Scientist: What is the target?

Colleague: An AA1-like domain-containing protein from Teratosphaeria destructans, or possibly one domain of it. The site of interest is a mostly helical surface mixing polar, charged and hydrophobic side chains.

Scientist: The target sequence is: MYTSLLTLTLALATSTPITALSIQSRSTTVAQGTQSCKAKDSGNAITYTVFIGSPFDGDFCHTIQHTINSELGLSKQDIKSGTGTIEWRDCDSHASGQNYKLLFEYQHNHGAEINKALHGLFPSINGFNCPHH

The starting nanobody, numbered sequentially rather than by an antibody scheme, is: QVQLAETGGGLVQPGGARTLSCAASESIPNIIVMGWYRQAPGKPRELVAEITSTGKTNYGDSLKGRFTISRDNAANTVNLQMNNLAPEDTALYYCNAFALTRFGFEDYWGQGTQVTVSS

In silico complex, binder last:
Amino acid sequence: MYTSLLTLTLALATSTPITALSIQSRSTTVAQGTQSCKAKDSGNAITYTVFIGSPFDGDFCHTIQHTINSELGLSKQDIKSGTGTIEWRDCDSHASGQNYKLLFEYQHNHGAEINKALHGLFPSINGFNCPHH
Amino acid sequence: QVQLAETGGGLVQPGGARTLSCAASESIPNIIVMGWYRQAPGKPRELVAEITSTGKTNYGDSLKGRFTISRDNAANTVNLQMNNLAPEDTALYYCNAFALTRFGFEDYWGQGTQVTVSS
């Protein structure tokens, strides 16, 4: 004799809240050795959100920032003074320290330089695909 | 301890060529840019050439086409090939490494190597 209690109560008792599943599905996490780059055009600037599948090291954040600035053609003096440099918003641990999350802005038409800088810093990753706006 | 070791200076005749080389110590962390500057007597120090770790170059305006910078990241060295040298190129040439340390941006400078162009 089947007891209908076991099948119905277990299904409802183990239900995960839709909000918890929605939170998990909204998290952006990239596998080790992979990346994601998205760009949002806000008019006069492009906002880049980059996830990097490499173990996070907070001491490396400023190296990333200024390698991008040097690839953009900025002189050493411009980099030191902050003249014409990227607008560096965020460089955080993500995915329990398995990802970087970068957030920064720059002017249009520099996605190629950004991708080249990031690939040079993370050569085990097979290229970066920040859009060229 | 020597952090930047410059070689290749000396006396050269007009129209001649010379290669400067600089090796950076492994003790210099996170070198972003390496380059060469020069200073003639009574003049300010000026950029000759600089190169990023990804190979992007920048040259001083008066040096276009005669000088070529290259970098070997594995050996932590930078080279300056100087061609068609003129008396105006006589200067003390300094190696520079621009690094990001835990204390911020730091410039490391060599002692300089003299290049003298004479007839």

Colleague: Every structure here, and every gain, loss or tie, is computed rather than measured. Each variant is compared with the parent, the best design so far.

Scientist: Which binds more tightly, the starting parent or the variant with T52D in CDR2?

Colleague: The parent is predicted to. The mutation replaces a small hydroxyl side chain with an acid, but neither design settles into a reliable pose, so contacts cannot explain the loss.

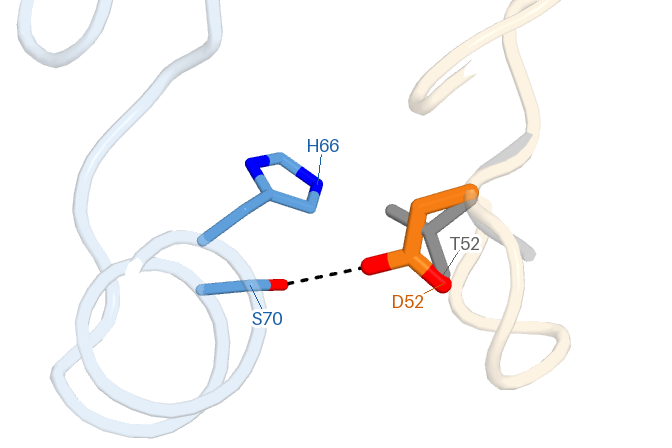
T52D near target H66 and S70, with the old binder laid onto the new pose; in close-ups the old side chain is gray, the new one orange and target residues blue. In every panel, a dashed line is a polar contact in that particular model; only those that persist from model to model count as bonds in the text.

Scientist: Does T52Y outperform the parent?

Colleague: No, predicted performance is on par. With a large aromatic ring there, the binder's placement remains uncertain, and the parent stays.

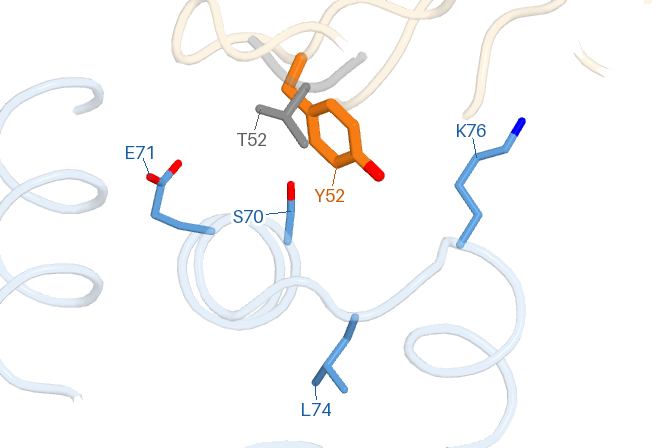
T52Y with target S70, E71, L74 and K76.

Scientist: What is your verdict on I32R+D107S, in CDR1 and CDR3?

Colleague: A predicted hindrance. The pair adds a positive charge and removes a negative one. There is still no dependable pose, and this variant cannot separate their effects.

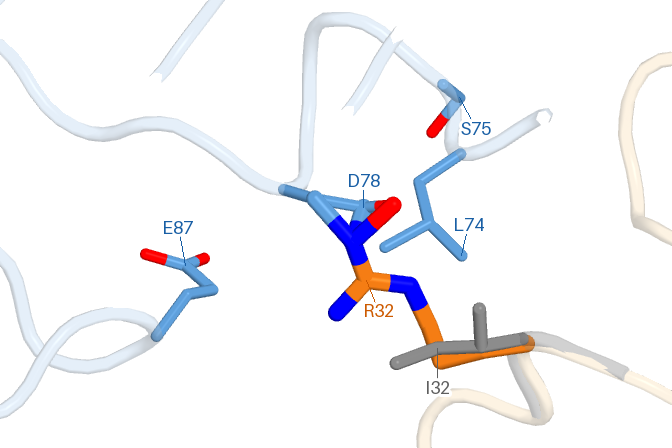
I32R near target L74, S75, D78 and E87, with the old binder laid onto the new pose.

Scientist: Does D107S alone favor or disfavor binding?

Colleague: It disfavors binding in the prediction, so I32R is not needed for a loss. The pose is again too uncertain to say why.

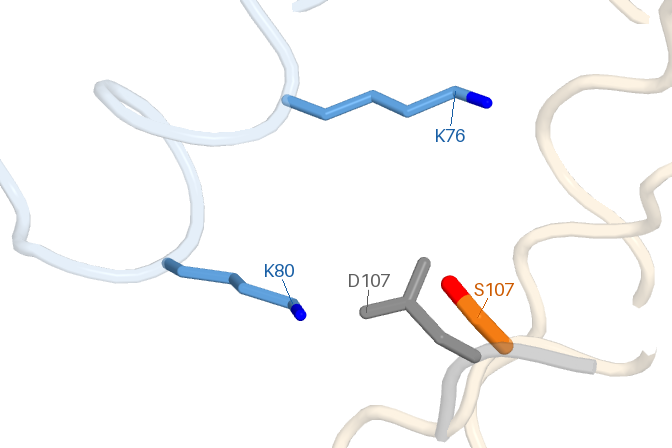
D107S with target K76 and K80.

Scientist: Compare S53Y, in CDR2, with the parent. Which binds more tightly?

Colleague: The variant, by a large predicted margin, and it becomes the parent. A well-defined pose appears, with binder Y53 lying against target F60, T63, T67 and L121. The ring probably anchors the nanobody by covering a hydrophobic patch that serine is too small to span.

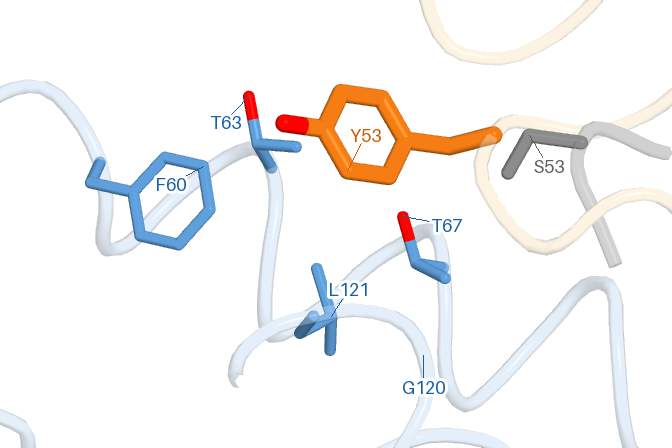
S53Y with target F60, T63, T67, G120 and L121.

Scientist: Does Y53V outperform this new parent?

Colleague: No, it is predicted to underperform. Valine keeps target T67 but loses F60, T63 and L121, and the neighboring binder T54 also comes off T67. Being hydrophobic is apparently insufficient without reach.

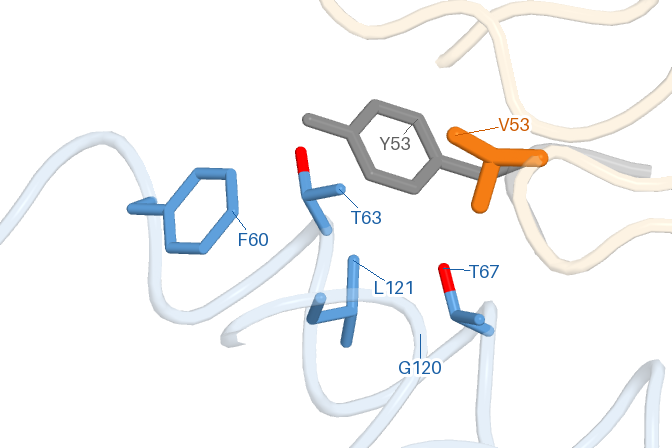
Y53V with target F60, T63, T67, G120 and L121.

Scientist: Is D107Q a help, a hindrance or neither?

Colleague: Neither, as modelled, so D107 stays. The aspartate forms salt bridges with target K76 and K80, whereas glutamine only grazes K76. Binder N96 also loses its hydrogen bond to K76, and binder F98 its packing on K80. These losses do not explain a tie, which suggests the charge is dispensable here.

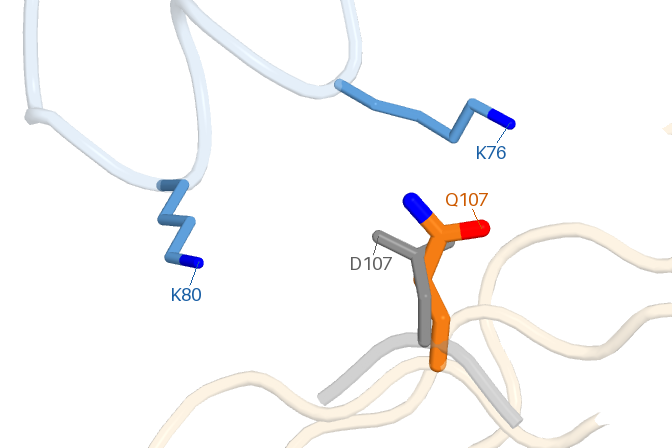
D107Q with target K76 and K80.

Scientist: How does Y53T affect binding?

Colleague: It strongly disfavors predicted binding. Threonine only brushes target T67, leaving the rest of the tyrosine's patch. Binder N30 loses its hydrogen bond to target T63, while binder V33 and T54 lose their packing on K76 and T67 respectively. The ring seems to steady both CDR1 and CDR2.

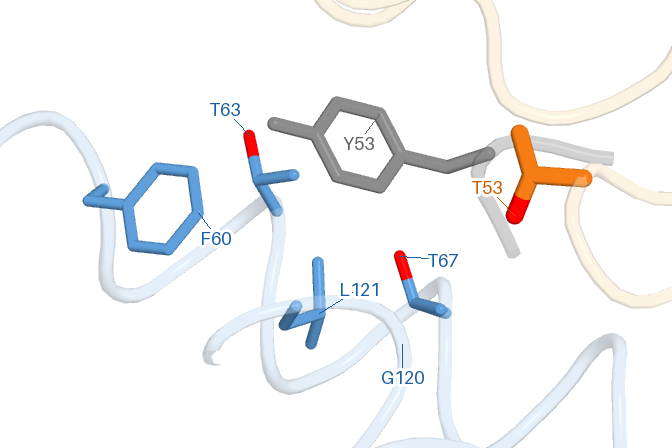
Y53T with target F60, T63, T67, G120 and L121.

Scientist: Which binds more tightly, the parent or V33I+T54I?

Colleague: The variant is predicted to, and both mutations carry forward. In CDR1, I33 rests against target K76 as valine does. In CDR2, I54 keeps the threonine's packing on target T67, A117 and G120, trades a hydrogen bond to E71 for packing against it, and reaches L121. Broader nonpolar coverage beside binder Y53 is a plausible cause, but neither mutation is tested alone.

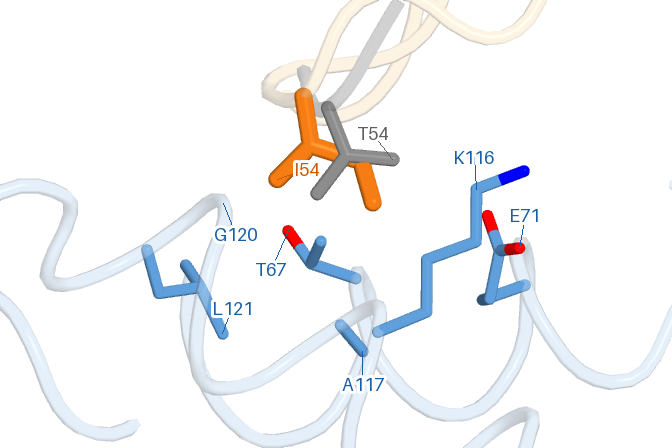
T54I with target T67, E71, K116, A117, G120 and L121.

Scientist: Does T52V+F105K outperform that parent?

Colleague: No, it is predicted to fall far short, and the model no longer places the binder reliably. In the parent, T52 sits against target S70, and F105, in CDR3, against target H66, I79 and K80. A lysine near K80 could be repelled, though losing the ring or the threonine's hydroxyl may also matter.

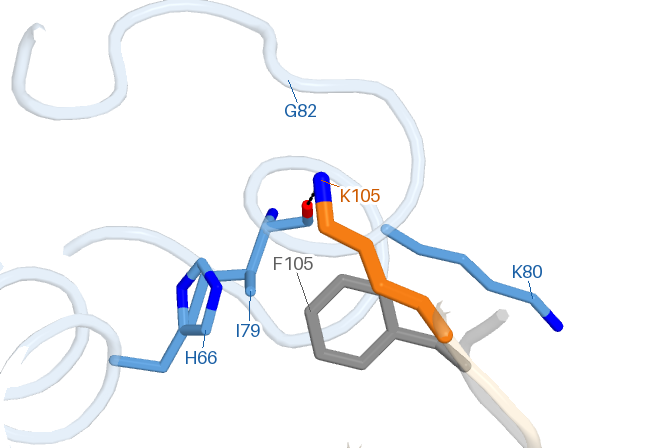
F105K with target H66, I79, K80 and G82.

Scientist: Your verdict on Y53S+F105I?

Colleague: A large predicted hindrance. Serine holds no lasting contact where tyrosine covers target F60, T63 and L121. Isoleucine keeps target H66 and K80 but misses I79. Binder L100 picks up H66, evidently without making up the loss. Both rings go at once, so the blame cannot be divided.

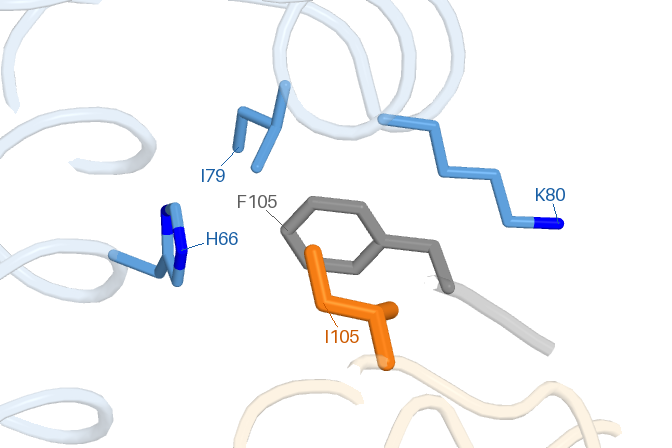
F105I with target H66, I79 and K80.

Scientist: Does N30L+F105N favor or disfavor binding?

Colleague: The prediction is heavily against it, and the pose becomes uncertain. Binder N30, in CDR1, only skims target D59, H62 and T63 in this parent, while F105 packs on H66, I79 and K80. I suspect the small, polar replacement for that ring, but N30L may contribute.

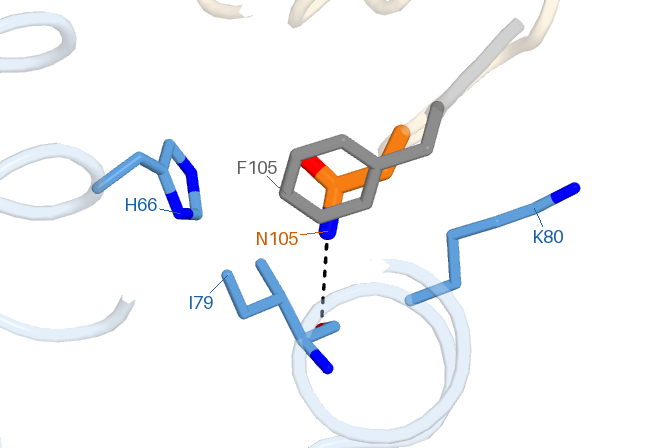
F105N with target H66, I79 and K80.

Scientist: Between Y53R+F105E and the parent, which binds more tightly?

Colleague: The parent, by a wide computed margin. Arginine makes only glancing contact with target F60, T63 and L121, and binder I54 loses L121. Glutamate hydrogen-bonds to target H66 but gives up the ring's packing. Binder K56, L100 and D107 gain contacts with target G73, H66 and K76 respectively, yet charged groups seem poor substitutes for this pair of rings.

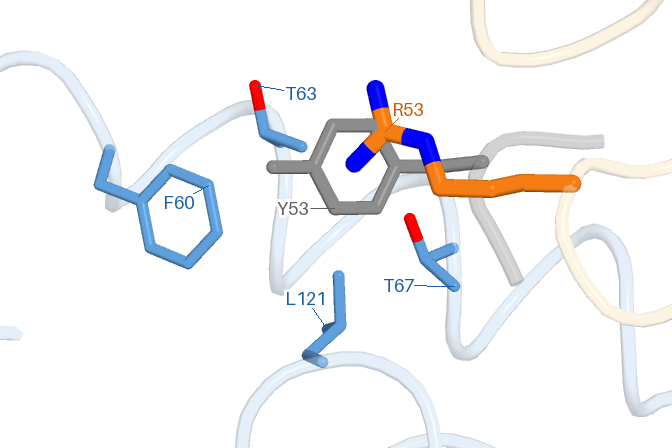
Y53R with target F60, T63, T67 and L121.

Scientist: Would you say Y53L outperforms the parent?

Colleague: No, its predicted binding is weaker. Leucine retains target L121 but loses F60 and T63. Even a fairly large aliphatic side chain appears unable to cover what the flat ring does.

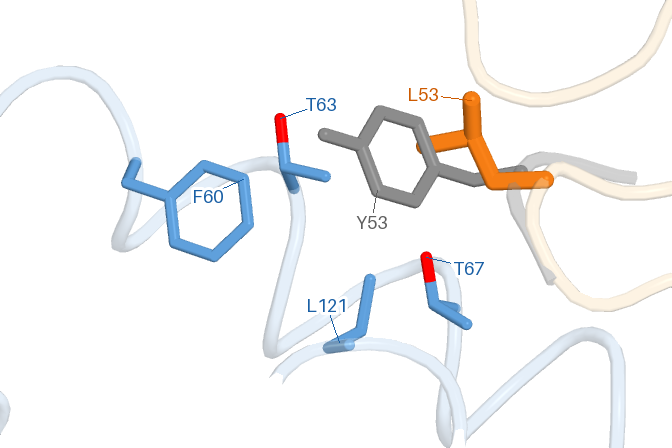
Y53L with target F60, T63, T67 and L121.

Scientist: Is F105Y a help, a hindrance or neither?

Colleague: A hindrance, by prediction. Tyrosine keeps the packing on target H66, I79 and K80 and adds a hydrogen bond to H66, but binder I54 loses contact with target E71. Accommodating the hydroxyl may shift the binder slightly, or cost more in lost hydration than the bond repays.

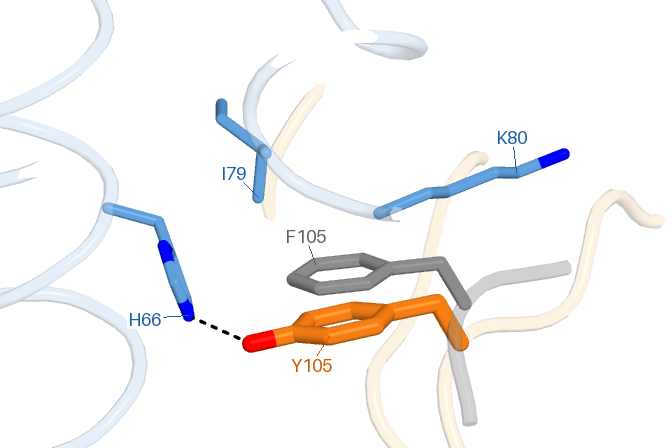
F105Y with target H66, I79 and K80.

Scientist: What does T52N do to binding?

Colleague: It favors predicted binding, and this variant becomes the parent. Asparagine preserves the threonine's packing on target S70 and adds hydrogen bonds to S70 and E71. Its amide can both donate and accept, which probably suits this polar spot. Aspartate has a similar shape but cannot donate and might repel E71, although the earlier T52D loss comes from a design without a settled pose.

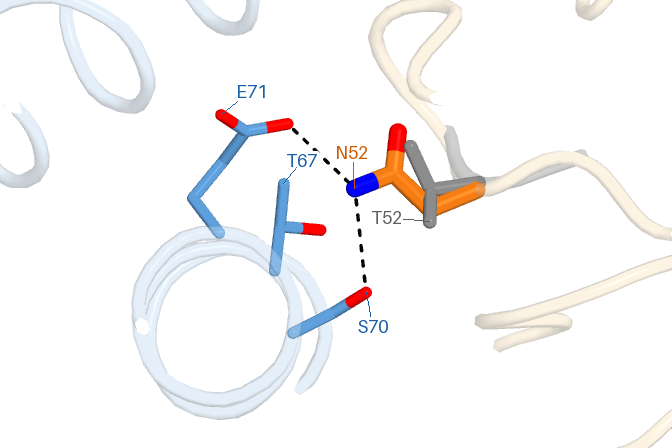
T52N with target T67, S70 and E71.

Scientist: With N52 in place, which binds more tightly, F105Y or the parent?

Colleague: The parent is again predicted to. Tyrosine once more keeps the ring's contacts and hydrogen-bonds to target H66. However, binder N30 loses its hydrogen bond to target T63, Y53 loses T67, and I54 loses K116. In both backgrounds, a local gain comes with losses elsewhere, which fits a small shift of the whole binder.

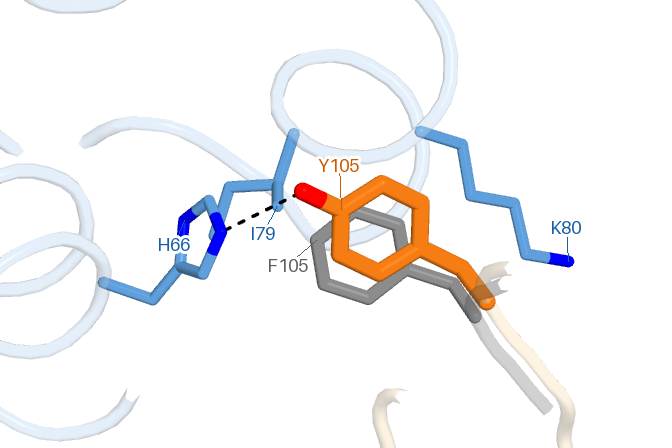
F105Y with target H66, I79 and K80.

Scientist: Does Y53S outperform this parent?

Colleague: No, it is predicted to do far worse. Serine touches and hydrogen-bonds to target T67 but abandons F60, T63 and L121, and binder K56 loses its hydrogen bond to the backbone of target S70. The other CDR2 mutations apparently cannot stand in for the ring.

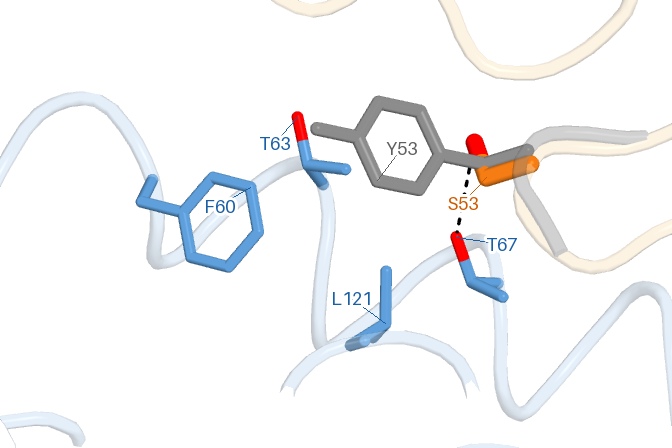
Y53S with target F60, T63, T67 and L121.

Scientist: Which design is best overall?

Colleague: The one carrying V33I+T52N+S53Y+T54I. It has a confidently modelled interface and is predicted to bind far better than the start.

Its sequence is: QVQLAETGGGLVQPGGARTLSCAASESIPNIIIMGWYRQAPGKPRELVAEINYIGKTNYGDSLKGRFTISRDNAANTVNLQMNNLAPEDTALYYCNAFALTRFGFEDYWGQGTQVTVSS

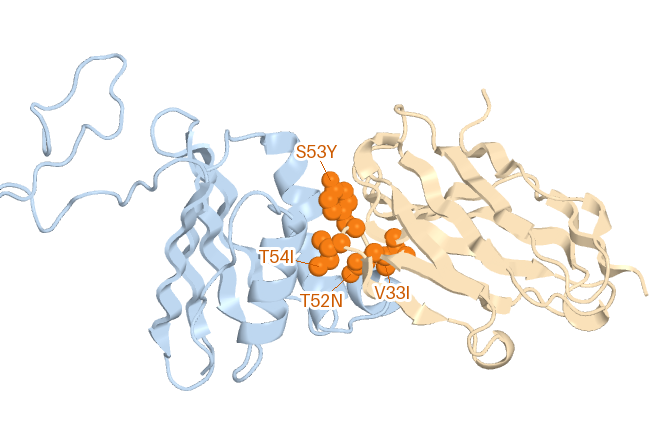
The whole final complex, with the target pale blue, the binder pale orange and side chains that differ from the start as orange spheres.

Scientist: So what does this target want from a binder?

Colleague: The predictions chiefly favor a broad aromatic side chain at binder position 53, where tyrosine covers target F60, T63, T67 and L121. Beside it, they favor a neutral amide at 52 for target S70 and E71. Isoleucine at 54 extends the packing toward target A117, G120 and L121, though its benefit is seen only together with isoleucine at 33.

In CDR3, they favor phenylalanine at 105, against target H66, I79 and K80. Nearby, binder N96 and framework Y37 hydrogen-bond to target K76, and binder F98 packs on K76, I79 and K80, although those positions go unvaried. Binder D107 pairs with both lysines, but glutamine does about as well, while serine is a loss in the starting design.

The predictions argue against small or aliphatic residues at 53 and against tyrosine at 105. Charged replacements for either ring also fare badly, though only in paired mutations. An added hydrogen bond appears worthwhile here only when the surrounding packing survives.